Client: The target is a DUF1858 domain-containing protein from Pseudomonadota, possibly a single domain of it.

Target sequence: MSFSIESKLGDLLDNETTKAILEKHMPGISTHPQIAMGKGFALSMVAKFSGGLITEDLLAKVNAELAALG

Starting binder sequence: MSPLERRIRRNYRRVVRKNLRLLRRLYREGEITKEEARTLLLFGQDYYRDSFNARGSPEAVAIARGVFAEISREGRAELERILAQ

Consultant: All the structures and binding outcomes we discuss are computed predictions, not laboratory measurements.

Client: What does D46R, in the binder's second helix, do?

Consultant: The mutant ranks better than the starting binder. D46 only grazes target H32 and Q34, whereas the longer arginine lies against Q34. Nearby, binder D50 gains a hydrogen bond to target Q34, and binder L42 and F43 reach target M37, so the benefit may be partly indirect. The mutant becomes the parent sequence, our basis for further mutation and comparison.

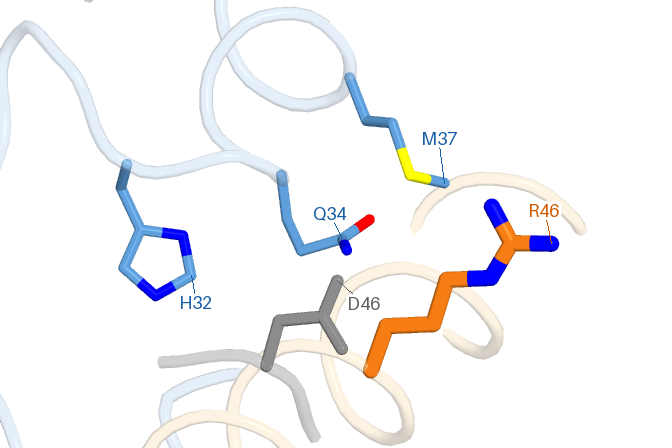
D46R is shown with target H32, Q34 and M37, with the old side chain in gray, the new one in orange and target residues in blue. Each close-up shows one of several predicted models, with close polar atoms joined by dashes; the text counts only contacts that most of the models share.

Client: And L23A, in the first helix?

Consultant: Predicted affinity is higher, and L23A is carried forward. Alanine still touches target F49, as leucine does, and binder N19 gains a hydrogen bond to the backbone of that phenylalanine. The smaller side chain may let the helix settle into a position that suits this bond.

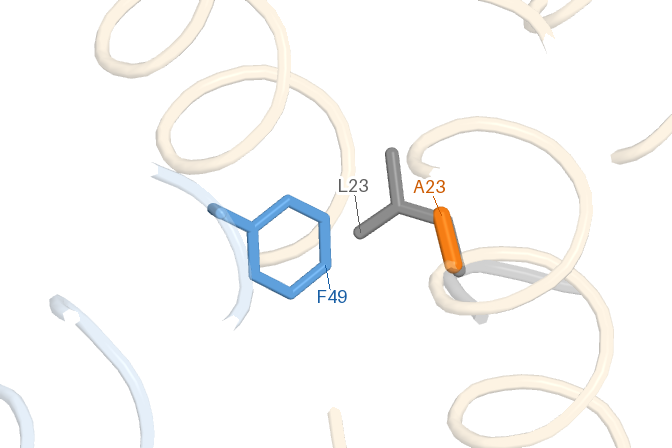
L23A is shown with target F49.

Client: How does Y47K, in the second helix, fare?

Consultant: It ranks far worse than the parent sequence, so Y47 stays. The tyrosine sits against target H32, S50, L53 and I54, while the mutant cannot be placed reliably on the target. A flexible, charged lysine is probably a poor substitute for a broad ring on this partly hydrophobic patch.

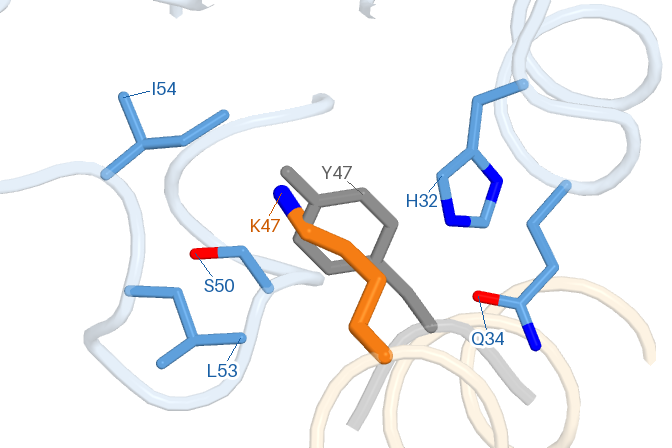
Y47K is shown with target H32, Q34, S50, L53 and I54.

Client: What about S51E, a turn further along?

Consultant: S51E is computed to be favorable and joins the parent sequence. Serine hardly reaches target L53. Glutamate rests against it and hydrogen-bonds to target H32, and binder Y48 also comes into contact with L53. The extra length plausibly lays carbon atoms beside the leucine while delivering an acceptor to the histidine.

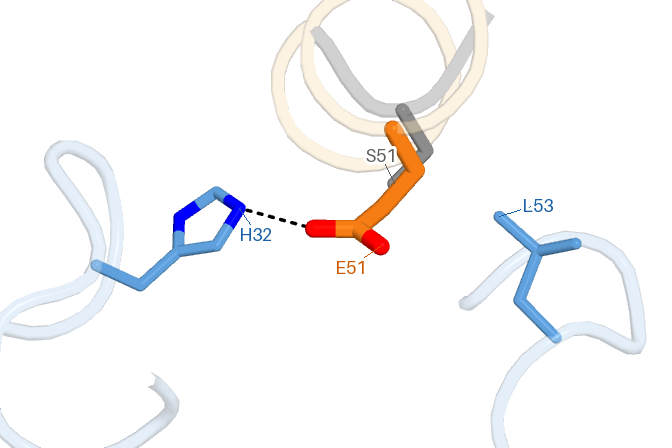
S51E is shown with target H32 and L53.

Client: What happens with F43Y, in the same helix?

Consultant: Predicted affinity is much lower, and F43 is retained. Both rings touch target Q34, M37 and V46, so the contacts do not explain the drop. One possibility is that the added hydroxyl is buried without enough room or a hydrogen-bonding partner.

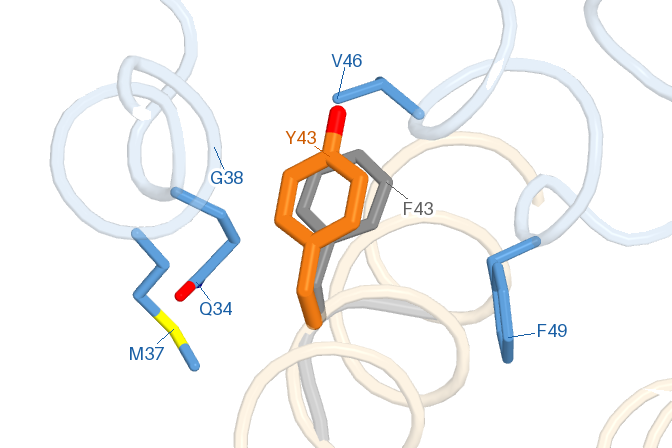
F43Y is shown with target Q34, M37, G38, V46 and F49.

Client: And Y48W, also in the second helix?

Consultant: It scores about level with the parent sequence and is not adopted. Tryptophan keeps the tyrosine's contact with target L53 and extends to target G51, while binder F43 picks up target F49. Here, touching more of the target brings no clear predicted benefit.

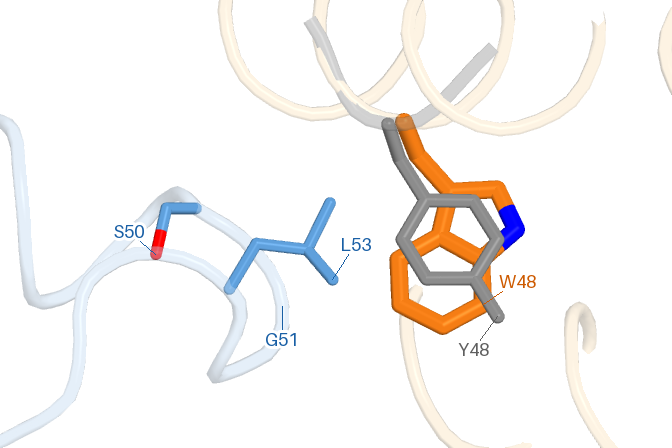
Y48W is shown with target S50, G51 and L53.

Client: What does L42H do, earlier in that helix?

Consultant: Predicted affinity is essentially unchanged, so L42 stays. Histidine leans on target M37 just as leucine does, and binder R46 now meets that methionine too. The position appears to tolerate a more polar side chain.

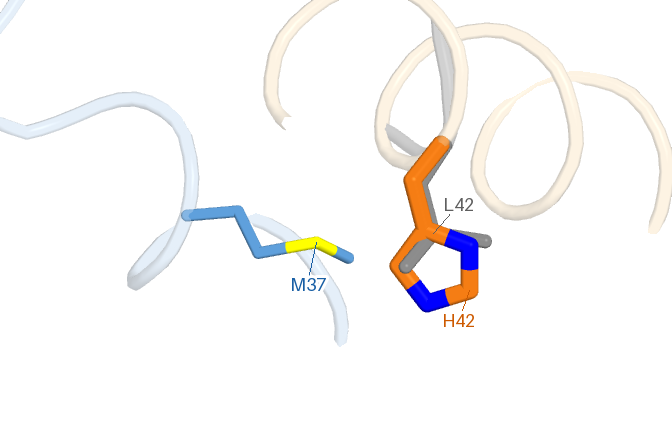
L42H is shown with target M37.

Client: E36K reverses a charge near the start of the second helix. How does it rank?

Consultant: About the same, and the parent sequence keeps E36. Either side chain lies against target F41. That contact probably relies on the carbon stretch that glutamate and lysine share, with little regard for the charge at the tip.

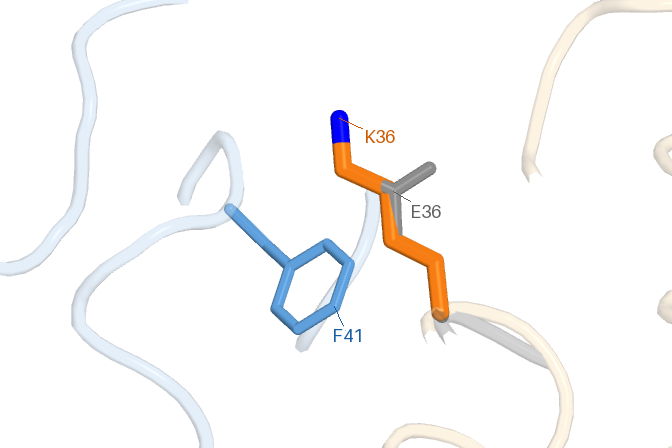
E36K is shown with target F41.

Client: What about L40E, one turn along?

Consultant: This mutant scores far below the parent sequence. Leucine nestles among target F41, M45 and F49, and glutamate keeps the phenylalanines but loses M45. The likely cost is a poorer fit to this hydrophobic cluster, perhaps compounded by burying a charge.

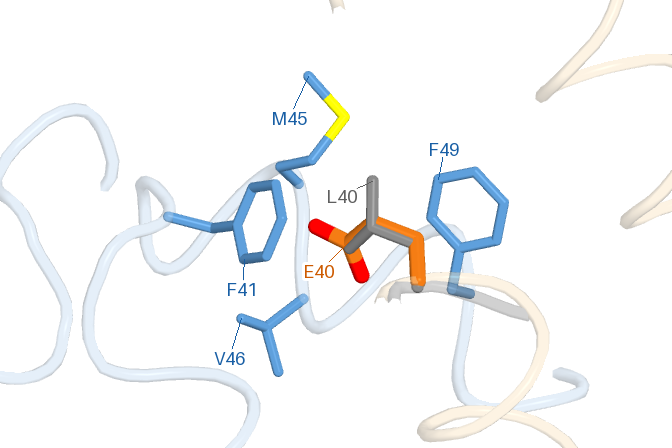
L40E is shown with target F41, M45, V46 and F49.

Client: And L40S at the same position?

Consultant: It ranks worse than the parent sequence, though less severely than L40E. Serine retains only target F49, giving up F41 and M45. It seems too short to fill the space that leucine occupies.

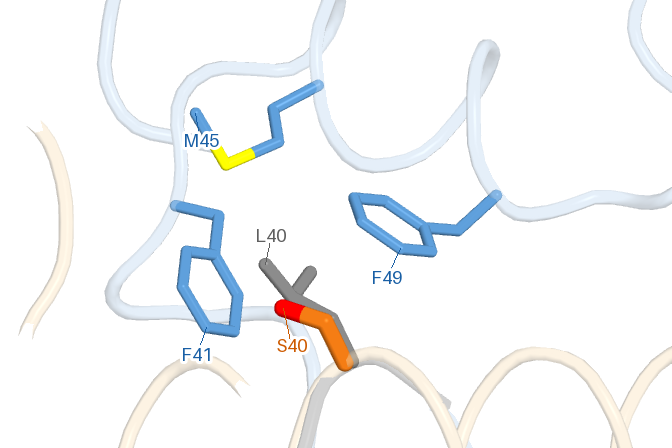
L40S is shown with target F41, M45 and F49.

Client: How does L40V compare?

Consultant: It is computed to be strongly unfavorable, so L40 remains. Valine touches target F41 and F49 but misses M45. Binder F43 gains contacts with target F49 and S50, and its backbone hydrogen-bonds to target Q34. However, binder V15 loses target G51, and binder A23 and L26 lose target F49, which suggests that the first helix shifts. Hydrophobicity alone appears insufficient: leucine's reach and shape seem to matter, though it is unclear why serine costs less than valine.

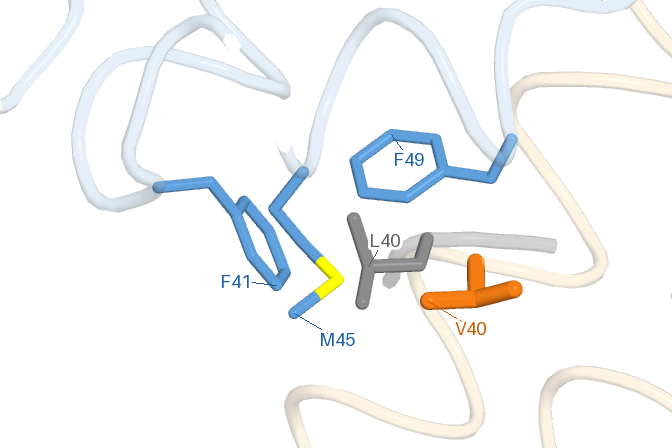
L40V is shown with target F41, M45 and F49.

Client: Back at binder position 42, what does L42M do?

Consultant: It ranks alongside the parent sequence and is not kept. Methionine contacts target M37, as leucine and histidine do, so this contact seems to demand no particular shape.

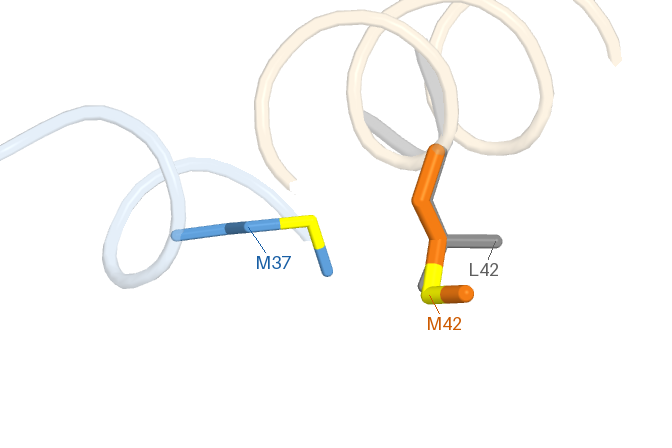
L42M is shown with target M37.

Client: And Y47F, in the second helix?

Consultant: Predicted affinity holds about steady, and Y47 stays. Phenylalanine preserves the contacts with target H32, S50, L53 and I54. Taken with Y47K, this suggests that the ring does the work and the hydroxyl is dispensable.

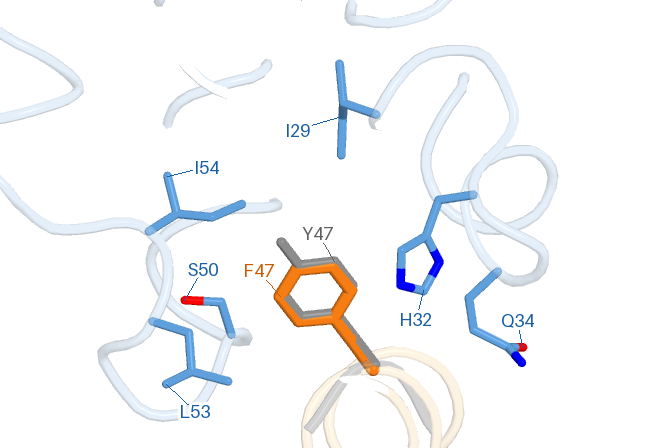
Y47F is shown with target I29, H32, Q34, S50, L53 and I54.

Client: What about R49Y, two residues on?

Consultant: The mutation is computed to be roughly neutral and is left out. Binder R49 only brushes target Q34, and tyrosine makes no lasting contact with the target. The position probably lies too far from the interface to contribute much.

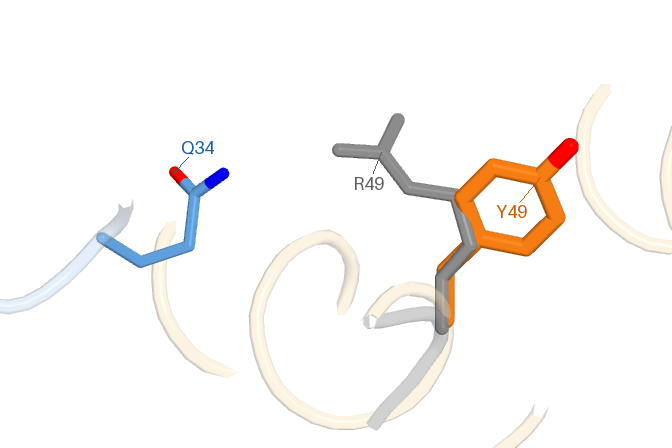
R49Y is shown with target Q34.

Client: How does I32V fare, in the loop between the first two helices?

Consultant: It scores much like the parent sequence, which keeps I32. Isoleucine has only a marginal contact with target M45, and the shorter valine has no consistent partner on the target. There is apparently little to lose here.

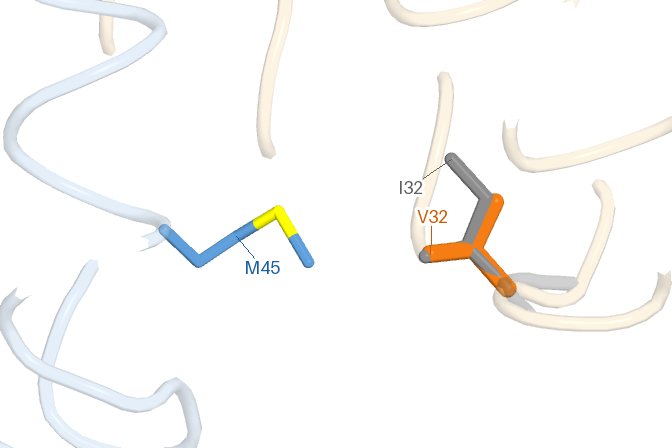
I32V is shown with target M45.

Client: What happens with G44K, in the second helix?

Consultant: Predicted affinity is far lower. Glycine just skims target F49, and the lysine mutant has no dependable bound arrangement from which to read contacts. Having no side chain may be what allows the helix to approach the target closely at this point.

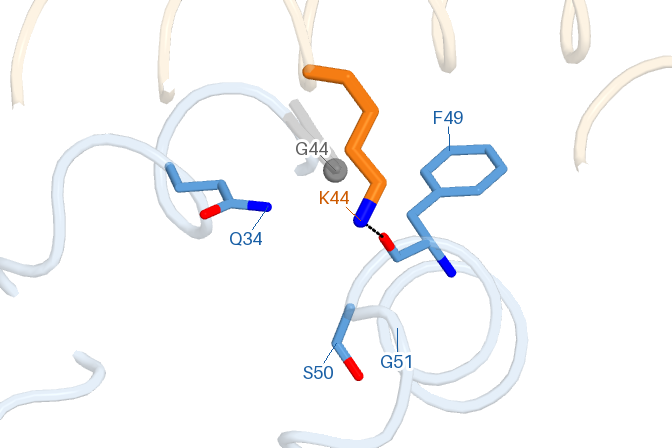
G44K is shown with target Q34, F49, S50 and G51.

Client: And G44Y?

Consultant: That mutant ranks far worse than the parent sequence as well. Tyrosine reaches target F49, S50 and G51, but binder Y47 loses target S50 and I54. The new ring seems to make its contacts by displacing a more valuable neighbor.

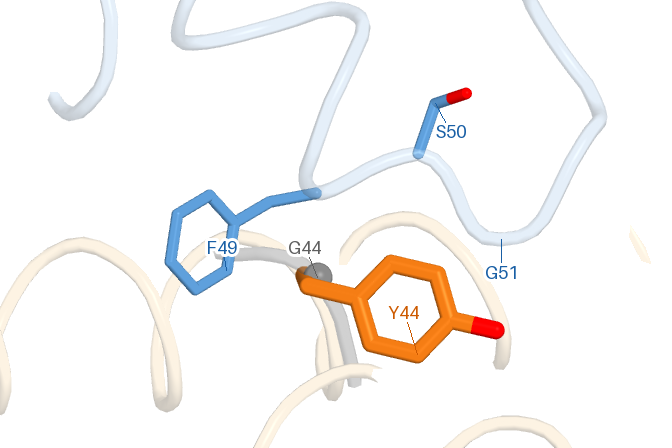
G44Y is shown with target F49, S50 and G51.

Client: What does L22S do, in the first helix?

Consultant: It leaves the ranking about where it is, and L22 stays. Serine still touches target K48 and F49, so leucine's bulk appears unnecessary. Binder R25 comes close to the similarly charged target K48, with no evident net penalty.

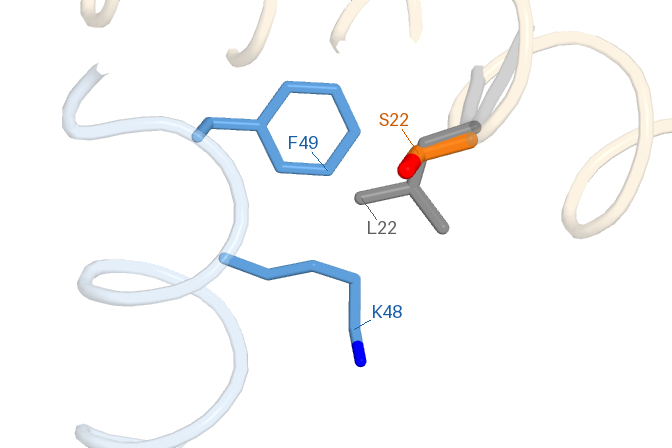
L22S is shown with target K48 and F49.

Client: How about G44F, in the second helix?

Consultant: It scores below the parent sequence, so G44 is retained. Phenylalanine meets target F49, S50 and G51, and binder F43 gains target G38. Meanwhile, binder Y47 loses target S50 and I54, and binder Y48 loses target L53. The penalty is milder than with lysine or tyrosine, but crowding could account for all three.

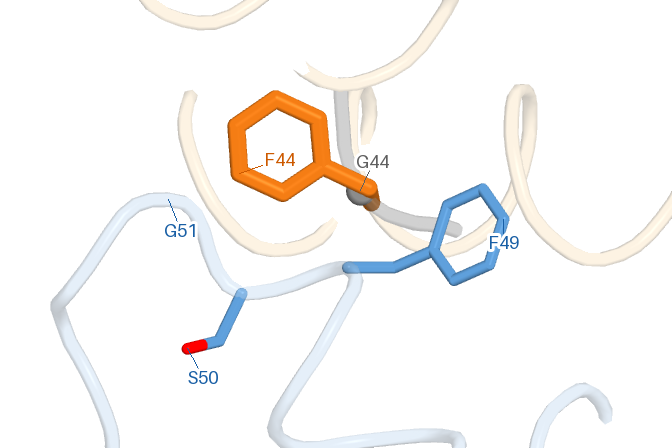
G44F is shown with target F49, S50 and G51.

Client: Which design is best overall?

Consultant: The one carrying L23A/D46R/S51E. It ranks far better than the starting binder, and its interface is predicted with confidence.

Final sequence: MSPLERRIRRNYRRVVRKNLRLARRLYREGEITKEEARTLLLFGQRYYRDEFNARGSPEAVAIARGVFAEISREGRAELERILAQ

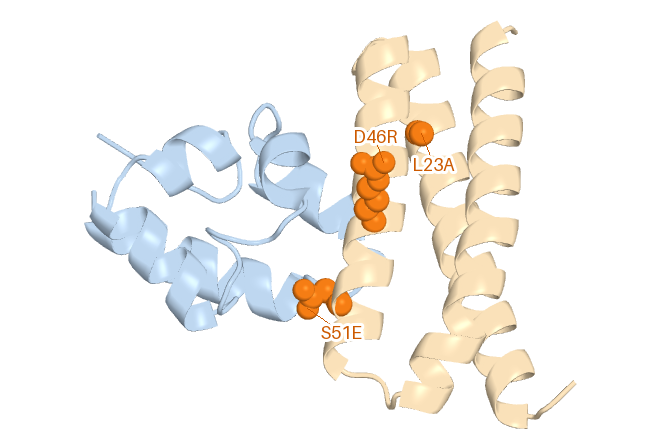
The final complex is shown with the target in pale blue, the binder in pale orange and the L23A/D46R/S51E side chains as orange spheres.

Client: So what does this target want from a binder?

Consultant: The predictions favor a closely fitted hydrophobic core on the binder's second helix. That means leucine at 40 against target F41, M45 and F49, phenylalanine at 43 against target Q34, M37 and V46, and tyrosine or phenylalanine at 47 against target H32, S50, L53 and I54. Glycine at 44 appears to leave room for that fit.

Around the core, they favor long polar side chains: arginine at 46 beside target Q34, and glutamate at 51 hydrogen-bonding to target H32. On the first helix, they prefer a small alanine at 23, accompanied by a hydrogen bond from binder N19 to the target backbone. Binder positions 22, 32, 36, 42, 48 and 49 accept the mutations tried without clear gain.

The changes to avoid, by these predictions, are shortening L40 or making it polar, adding a hydroxyl to F43, putting a large side chain at 44 and replacing the ring at 47 with lysine.